Scientist: The target is a YlbF family regulator from Ruminococcus, possibly just one domain of it: MTEVEAAVRQLGKAIQADPRYQAYWKAKTDNDADTELQENIQAFNLKKMSYQHETKKLEENRNPEKLEKLEQEIQALYLQIMENPNMQAFDTAKQAMNMMMQEVDTILSLCANGEDPDRCHPDLTNCTGNCSSCGGCH

The starting minibinder is: NKKRKKFIRRIILITILLLDDFPLSLSLKKEILKKVKKAAESEGDDELDDIVARLFSIISSSSSSSSSSSSSSALSEALRKLARLYYSYQKQ

Predicted starting complex, target first:
């Protein structure tokens, strides 16, 4: 086993020991166990597929009453999902977990690009959750 | 009126479909929906142009890390739908 492989396995253990990792998986479990939330998500996805299927038809073949009903139902379900407390808690925990993984990814990328491992710092203040490289580009 | 209500409903729906395809935080999705709804309910054309530009900026920023052509294609299609709906409303 290489020194790099050994260090990566130690990093994995540190990630799993982090409170952010543990909070993420607890929140995911609570989210998955919320039956009303999961039924609303399933209904939202099915109605979204039905809406997209109807809009792919030629305009003369579309049912405008069906489209209007689907639009209203999709909007109501999306609001219910967004306001669900377990969904909000899961989103918060997911953001914290994603920030941790972004820090890890950024430090590793900076090191691979020649930066000093003991001194390089990710700049995550400008990241909005899907920044691929914060602080690495010249 | 009935045309305006239909327009607002369609803008919100297109925005929901667009937001669902991108890994944005729930709080950001809520903020975007709130701003889109407010802009669509206003009679000012500049607010919808600003919202379209803001949506494009947010989505381009969030999808830039993936660099996938499918994400870029979905973004382009959604923005074209929003633009068509916006121009259709203005022509009335």
């Amino acid at each position: 086993m290489t020194e790099v492989e050994a260090a990566v396995r130690q990093l994995g253990k540190a990630i799993q020991a982090d409170p952010r990792y543990q909070a993420y998986w607890k929140a995911k479990t609570d989210n998955d166990a919320d039956t009303e939330l999961q039924e609303n998500i399933q209904a939202f996805n099915l109605k979204k597929m039905s809406y997209q299927h109807e809009t792919k038809k030629l305009e003369e073949n579309r049912n405008p009453e069906k489209l209007e009903k689907l639009e209203q139902e999709i909007q109501a379900l999306y609001l219910q999902i967004m306001e669900n407390p377990n969904m909000q808690a899961f989103d918060t925990a997911k953001q914290a977990m994603n920030m941790m993984m972004q820090e890890v990814d950024t430090i590793l990328s900076l090191c691979a690009n020649g930066e000093d491992p003991d001194r390089c710092h990710p700049d995550l203040t400008n990241c909005t959750g899907n920044c691929s490289s914060c602080g690495g580009c010249h | 009126n009935k045309k305006r209500k239909k327009f607002i409903r369609r803008i919100i729906l297109i925005t929901i479909l667009l937001l669902d395809d991108f890994p944005l935080s729930l709080s950001l999705k809520k903020e975007i929906l709130k701003k889109v709804k407010k802009a669509a309910e206003s009679e000012g054309d500049d607010e919808l142009d600003d919202i379209v530009a803001r949506l494009f900026s947010i989505i381009s920023s969030s999808s830039s890390s993936s660099s996938s052509s499918s994400s870029s294609s979905a973004l382009s299609e959604a923005l074209r739908k929003l633009a068509r709906l916006y121009y259709s409303y203005q022509k009335q």

Colleague: Every structure and every effect on binding here comes from computation, not from experiment.

Scientist: The first round makes Arg10Lys and Leu13Val in the binder's first helix. Arg10 hydrogen-bonds to target Tyr51 and forms a salt bridge with Glu71, while Leu13 rests against the target's Tyr51, Glu71 and Ile74. What happens?

Colleague: The design is predicted to bind better and becomes the parent. Lys10 keeps the salt bridge and Val13 still meets Glu71 and Ile74, though both let go of Tyr51. Binder Lys6 gains a salt bridge to target Glu68. Smaller side chains may seat the helix more comfortably, but the credit can't be divided.

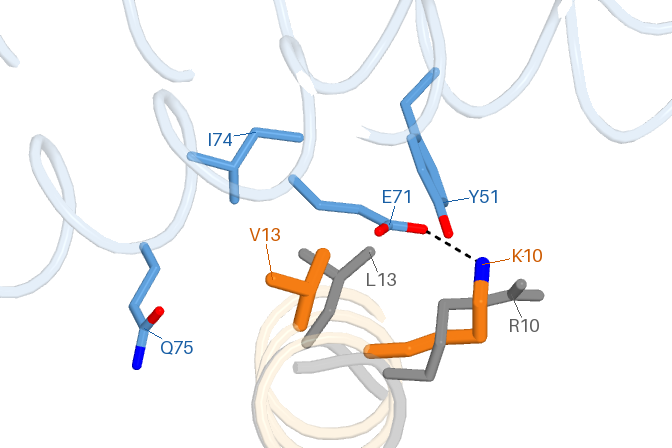
Leu13Val and Arg10Lys near target Tyr51, Glu71, Ile74 and Gln75, with old side chains gray, new ones orange and target residues blue. Each close-up shows one of several predicted models, with close polar atoms joined by dashes; the text goes by what most predictions agree on, which may be fewer bonds.

Scientist: What about Ile12Asn with Leu17Lys? Ile12 grazes target Gln75, and Leu17 lies against the target's Lys48, Tyr51 and Ile74.

Colleague: Predicted binding is much weaker. The binder shifts, Asn12 settles against Gln75, and Lys17 only brushes target Lys48 and Gln52. Replacing a hydrophobic contact with a positive charge beside another lysine is a likely cost.

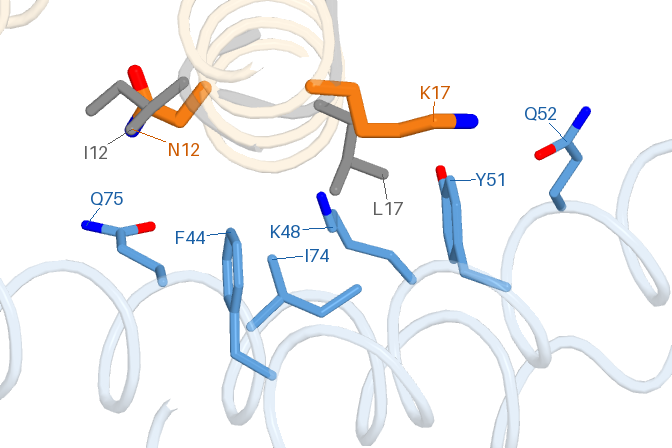
Leu17Lys and Ile12Asn with target Phe44, Lys48, Tyr51, Gln52, Ile74 and Gln75.

Scientist: And Arg9Asn with Lys29Pro? Arg9 lies along the target's Glu71, Gln72 and Gln75. Lys29, in the binder's second helix, hardly reaches target Tyr78.

Colleague: That pair is predicted to bind far more weakly, and no reliable bound arrangement emerges. Asparagine lacks arginine's reach and charge, while proline can't donate the backbone hydrogen bond a helix needs. Either could be responsible.

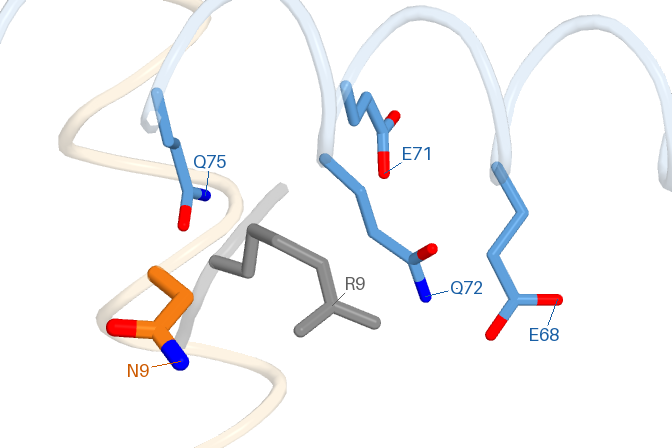
Arg9Asn with target Glu68, Glu71, Gln72 and Gln75.

Scientist: Next come Val13Lys and Leu26Arg. Val13 touches target Glu71 and Ile74. Leu26, in the second helix, contacts target Met82 and Asp91, and hydrogen-bonds to Asp91 through its backbone.

Colleague: The variant is predicted to bind much worse, with its placement too uncertain to read contacts from. Both sites have acidic neighbors, but also hydrophobic ones, which probably accommodate long charged side chains poorly.

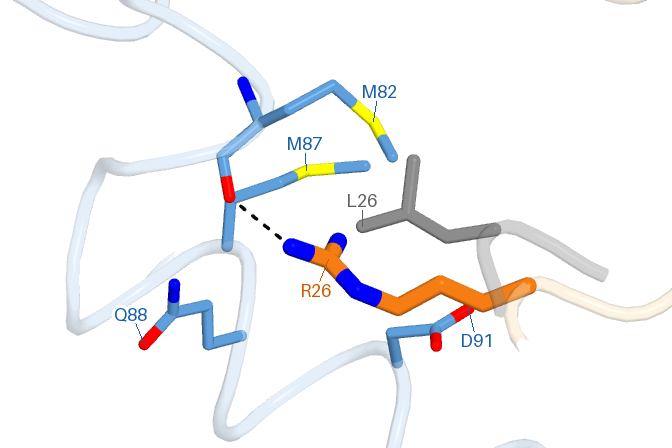
Leu26Arg with target Met82, Met87, Gln88 and Asp91.

Scientist: How do Leu17Asn and Lys30Pro fare? Leu17 has its contacts with target Lys48, Tyr51 and Ile74, while Lys30 leans on target Met82 and hydrogen-bonds to its backbone.

Colleague: Predicted binding is far weaker, again without a trustworthy model of the complex. Asparagine offers little hydrophobic surface and proline may distort the second helix, so both helices could lose their footing.

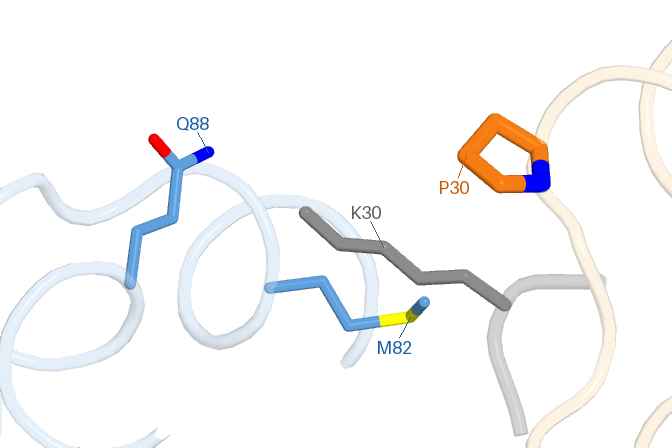
Lys30Pro, with the variant overlaid on the parent's pose, beside target Met82 and Gln88.

Scientist: Take Ser27Leu with Ser67Gln. Ser27 skims target Asp91 and Gln95, and Ser67 is in a loop with no lasting target contact.

Colleague: Predicted binding is about the same, so the parent stays. Leu27 only grazes Asp91, and Gln67 finds no steady partner. Both seem too peripheral to matter much.

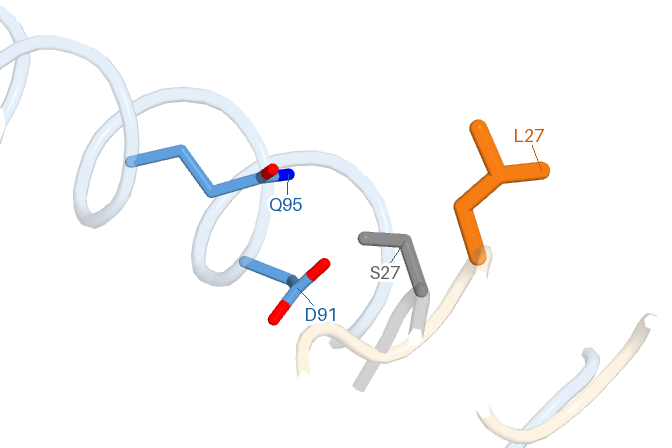
Ser27Leu with target Asp91 and Gln95.

Scientist: What of Asp21Glu and Glu43Leu? Asp21, in the first helix, forms a salt bridge with target Lys48. Glu43 is a loop residue without a steady contact.

Colleague: This design is predicted to bind more tightly and takes over as parent. Glu21 keeps the salt bridge, and Leu43 makes no steady contact either. The pose shifts, however, and the binder's third helix engages: Phe56 meets target Thr55 and Arg62, and Ser60 hydrogen-bonds to the Thr55 backbone. That added surface may explain the gain, though which mutation brings it about is unclear.

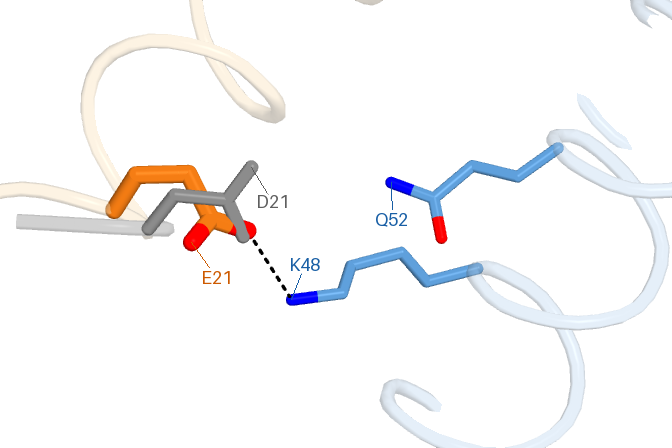
Asp21Glu with target Lys48 and Gln52.

Scientist: Now Phe22Leu and Ser27Glu. Phe22 sits in a loop with no consistent target contact, and Ser27 just reaches target Asp91.

Colleague: There is little change in predicted binding. Leu22 remains unengaged and Glu27 only skims Asp91, apparently too loosely for the like charges to matter.

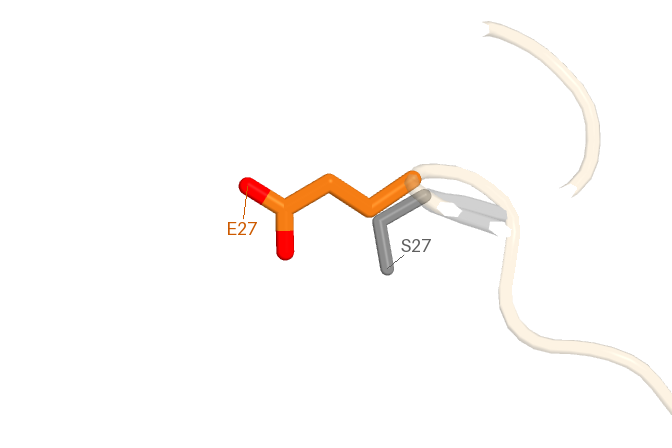
Ser27Glu, with no target residue near enough to be drawn.

Scientist: And Leu17Pro with Leu26Tyr? In this parent, Leu17 rests on target Lys48 and Tyr51, and Leu26 on target Met82, Gln88 and Asp91.

Colleague: They give much weaker predicted binding. Pro17 loses both partners and only brushes target Gln52, while binder Ile16 comes away from target Phe44. Tyr26 keeps the backbone bond to Asp91 and trades Gln88 for Met87. I suspect proline disrupts the first helix, although tyrosine may contribute.

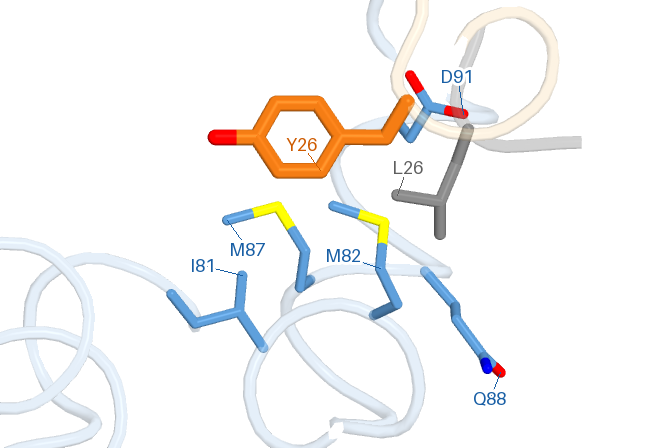
Leu26Tyr with target Ile81, Met82, Met87, Gln88 and Asp91.

Scientist: What does Lys10Arg with Ile16Leu do? Lys10 has the salt bridge to target Glu71, and Ile16 sits against the target's Phe44 and Tyr78.

Colleague: Predicted binding is essentially unchanged. Arg10 and Leu16 keep those same partners, as might be expected when charge and hydrophobic bulk are preserved.

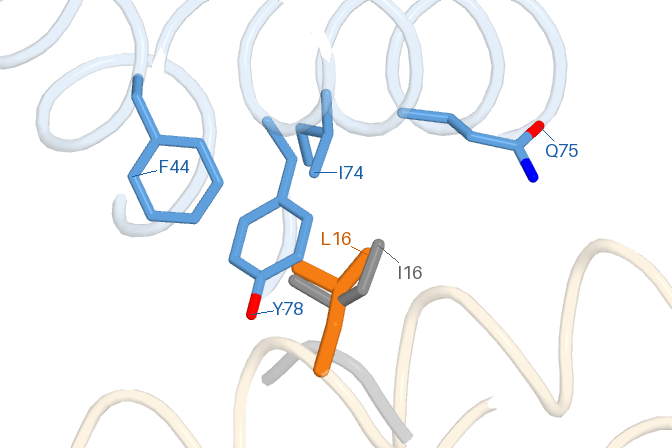
Ile16Leu with target Phe44, Ile74, Gln75 and Tyr78.

Scientist: Suppose it's Ile16Phe with Leu26Tyr. Ile16 touches those two target rings, and Leu26 touches target Met82, Gln88 and Asp91.

Colleague: The result is predicted to bind worse. Phe16 keeps both aromatic partners. Tyr26 loses Gln88 but adds target Ile81, Met87 and a hydrogen bond to the Met82 backbone, while binder Ser60 loses its bond to target Thr55. The local contacts don't explain the decline, though the bulkier rings may fit less comfortably.

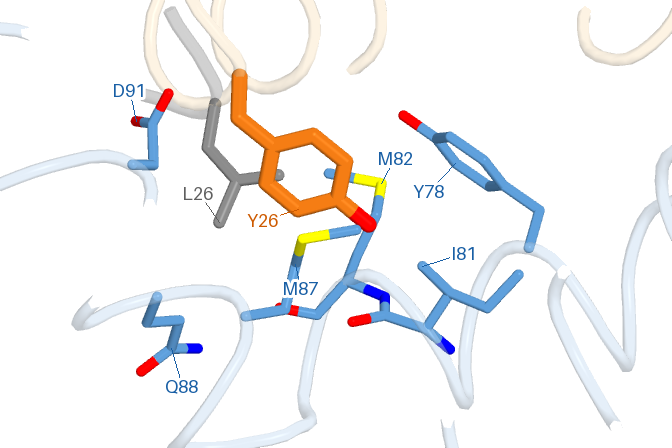
Leu26Tyr with target Tyr78, Ile81, Met82, Met87, Gln88 and Asp91.

Scientist: How about Ile16Val and Ser25His? Ile16 contacts target Phe44 and Tyr78, and Ser25, in the loop before the second helix, lies against target Gln95.

Colleague: That variant is predicted to bind far worse and has no dependable docked structure. Histidine might crowd the loop, or valine might weaken the helix and its packing, but there are no contacts to decide by.

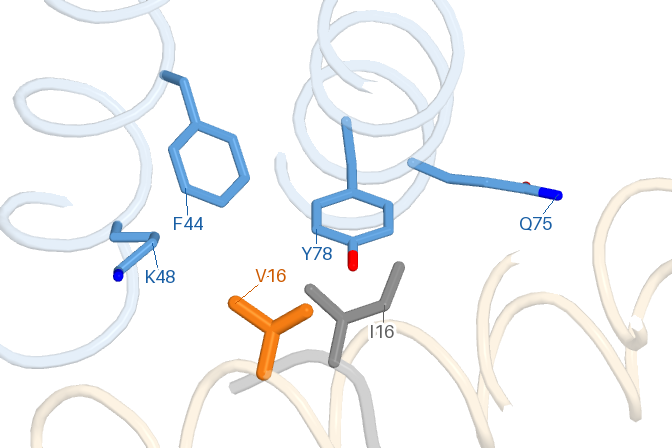
Ile16Val with target Phe44, Lys48, Gln75 and Tyr78.

Scientist: Then Lys10Arg with Leu26Ile? Lys10 pairs with target Glu71, and Leu26 sits on target Met82, Gln88 and Asp91.

Colleague: Predicted binding holds about level. Arg10 keeps the salt bridge, and Ile26 retains leucine's contacts while adding target Met87. Arginine has now been tolerated twice, which hints that Val13 mattered more than Lys10 in the first round, though the background differs.

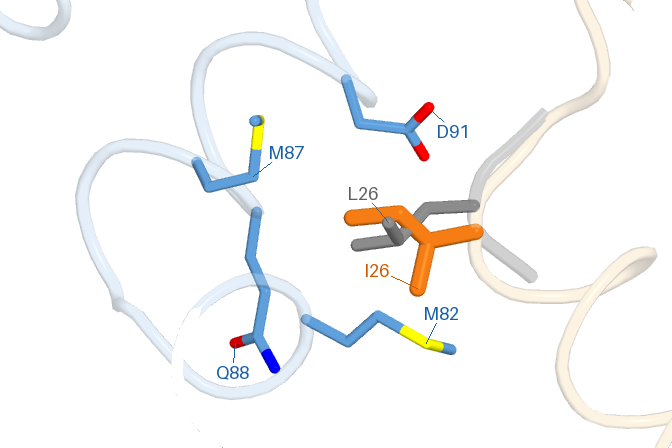
Leu26Ile with target Met82, Met87, Gln88 and Asp91.

Scientist: Consider Arg9Ser and Ser64Ala. Arg9 now forms a salt bridge with target Glu68 and lies against Glu71 and Gln72. Ser64, in a loop, grazes target Lys56.

Colleague: The pair is predicted to bind more weakly. Ser9 hydrogen-bonds to target Gln75 but gives up arginine's contacts, and Ala64 has no steady partner. Losing a long positive side chain beside the glutamates is the likelier cause, which also fits the Arg9Asn round.

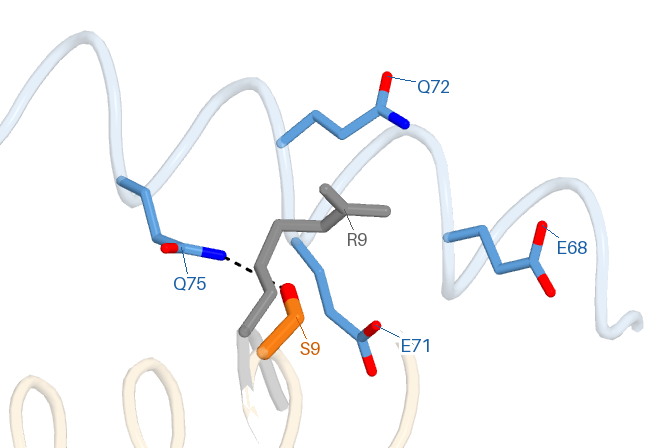
Arg9Ser with target Glu68, Glu71, Gln72 and Gln75.

Scientist: What follows from Val13Ile and Phe56Leu? Val13 meets target Glu71 and Ile74, and Phe56 rests on target Thr55 and Arg62.

Colleague: Much weaker predicted binding. Ile13 adds target Tyr51, but the binder moves, Leu56 makes no steady contact, and Ser60 loses its hydrogen bond. The third helix may need phenylalanine's broad ring, or the larger residue at 13 may push the first helix out of place.

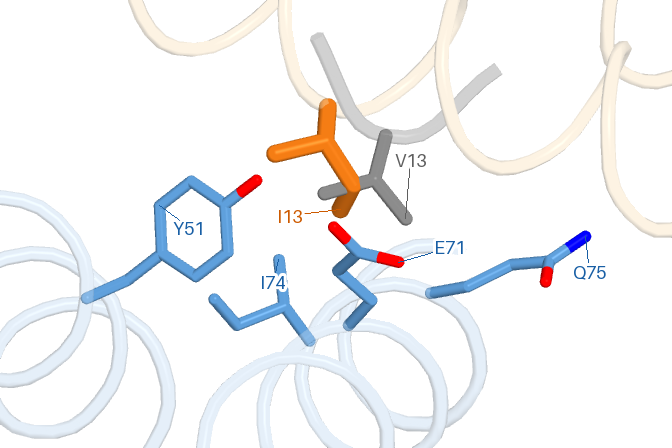
Val13Ile with target Tyr51, Glu71, Ile74 and Gln75.

Scientist: And Ile16Ala with Asp20Glu? Ile16 touches target Phe44 and Tyr78. Asp20 also touches Phe44 and forms a salt bridge with target Lys48.

Colleague: The design is predicted to bind about as well as the parent. Ala16 keeps only Tyr78. Glu20 gives up the salt bridge but contacts both rings and hydrogen-bonds to Tyr78, and binder Leu17 reaches Phe44. These neighbors may compensate for alanine's small size, so lost bulk alone is a doubtful explanation for the Ile16Val round.

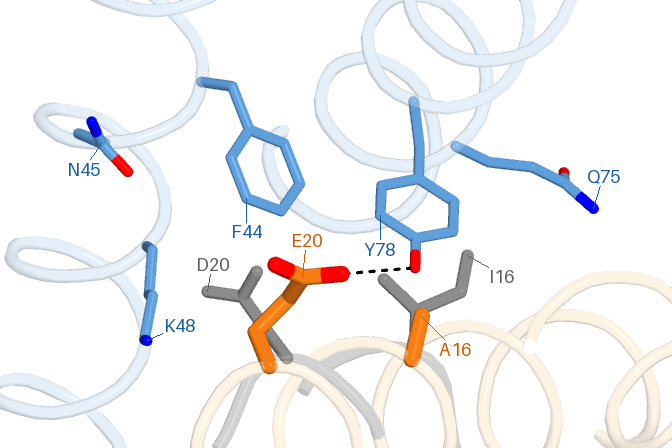
Asp20Glu and Ile16Ala with target Phe44, Asn45, Lys48, Gln75 and Tyr78.

Scientist: What about Lys10Met and Leu26Lys? Lys10 holds its salt bridge to target Glu71, and Leu26 contacts target Met82, Gln88 and Asp91.

Colleague: Predicted binding is weaker. Uncharged Met10 hardly touches Glu71. Lys26 keeps Met82 and the backbone bond and swaps Gln88 for Met87, but forms no salt bridge with Asp91. The design probably suffers from losing one charge pair while placing an unpaired charge among methionines.

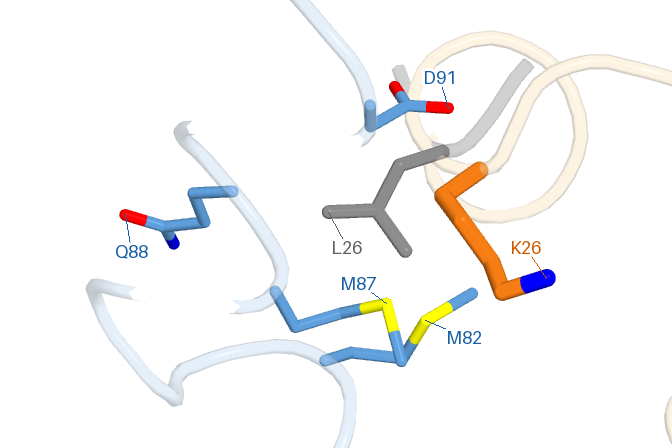
Leu26Lys with target Met82, Met87, Gln88 and Asp91.

Scientist: And Leu17Lys with Leu33Phe? Leu17 lies on target Lys48 and Tyr51, and Leu33, in the second helix, on target Tyr78.

Colleague: This one is predicted to bind far more weakly. Phe33 extends its contacts to target Leu79 and Met82, but Lys17 loses both partners and only skims target Gln52. Every round replacing Leu17 shows a large predicted loss, which points to that position, although it never changes alone.

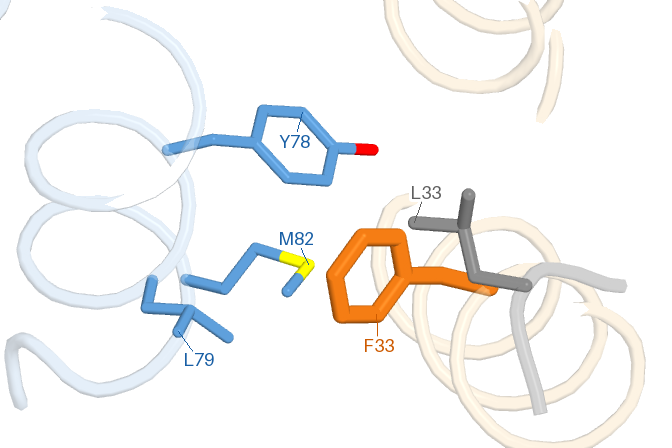
Leu33Phe with target Tyr78, Leu79 and Met82.

Scientist: Which design is best overall?

Colleague: The parent carrying Arg10Lys, Leu13Val, Asp21Glu and Glu43Leu. It is predicted to bind far better than the start, with a confidently modelled interface: NKKRKKFIRKIIVITILLLDEFPLSLSLKKEILKKVKKAAESLGDDELDDIVARLFSIISSSSSSSSSSSSSSALSEALRKLARLYYSYQKQ

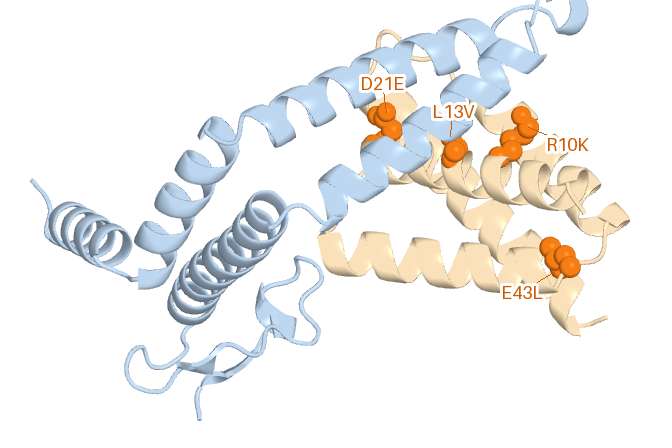
The whole final complex, with the target pale blue, the binder pale orange and side chains that differ from the start as orange spheres.

Scientist: So what does this target want from a binder?

Colleague: The predictions favor a first helix that begins positive, turns hydrophobic and then becomes acidic. Binder Lys6, Arg9 and either lysine or arginine at 10 pair with target Glu68 and Glu71. A compact Val13 meets target Ile74, Ile16 or leucine covers target Phe44 and Tyr78, and Leu17 lies on target Lys48 and Tyr51. Acidic residues at 20 and 21 then face Lys48.

On the second helix, they favor leucine or isoleucine at 26 against target Met82, with Lys30 pairing with target Glu83 and Leu33 resting on Tyr78. On the third, they favor Phe56 against target Thr55 and Arg62. Binder positions 22, 27 and 67 tolerate the substitutions tried.

Since mutations come in pairs, individual blame remains an inference. Still, the predictions argue against prolines in the contacting helices, losing the positive charge at 9 or 10, positive charges at 13, 17 or 26, and aromatic rings at 16 and 26 together. Above all, they favor leaving Leu17 in place.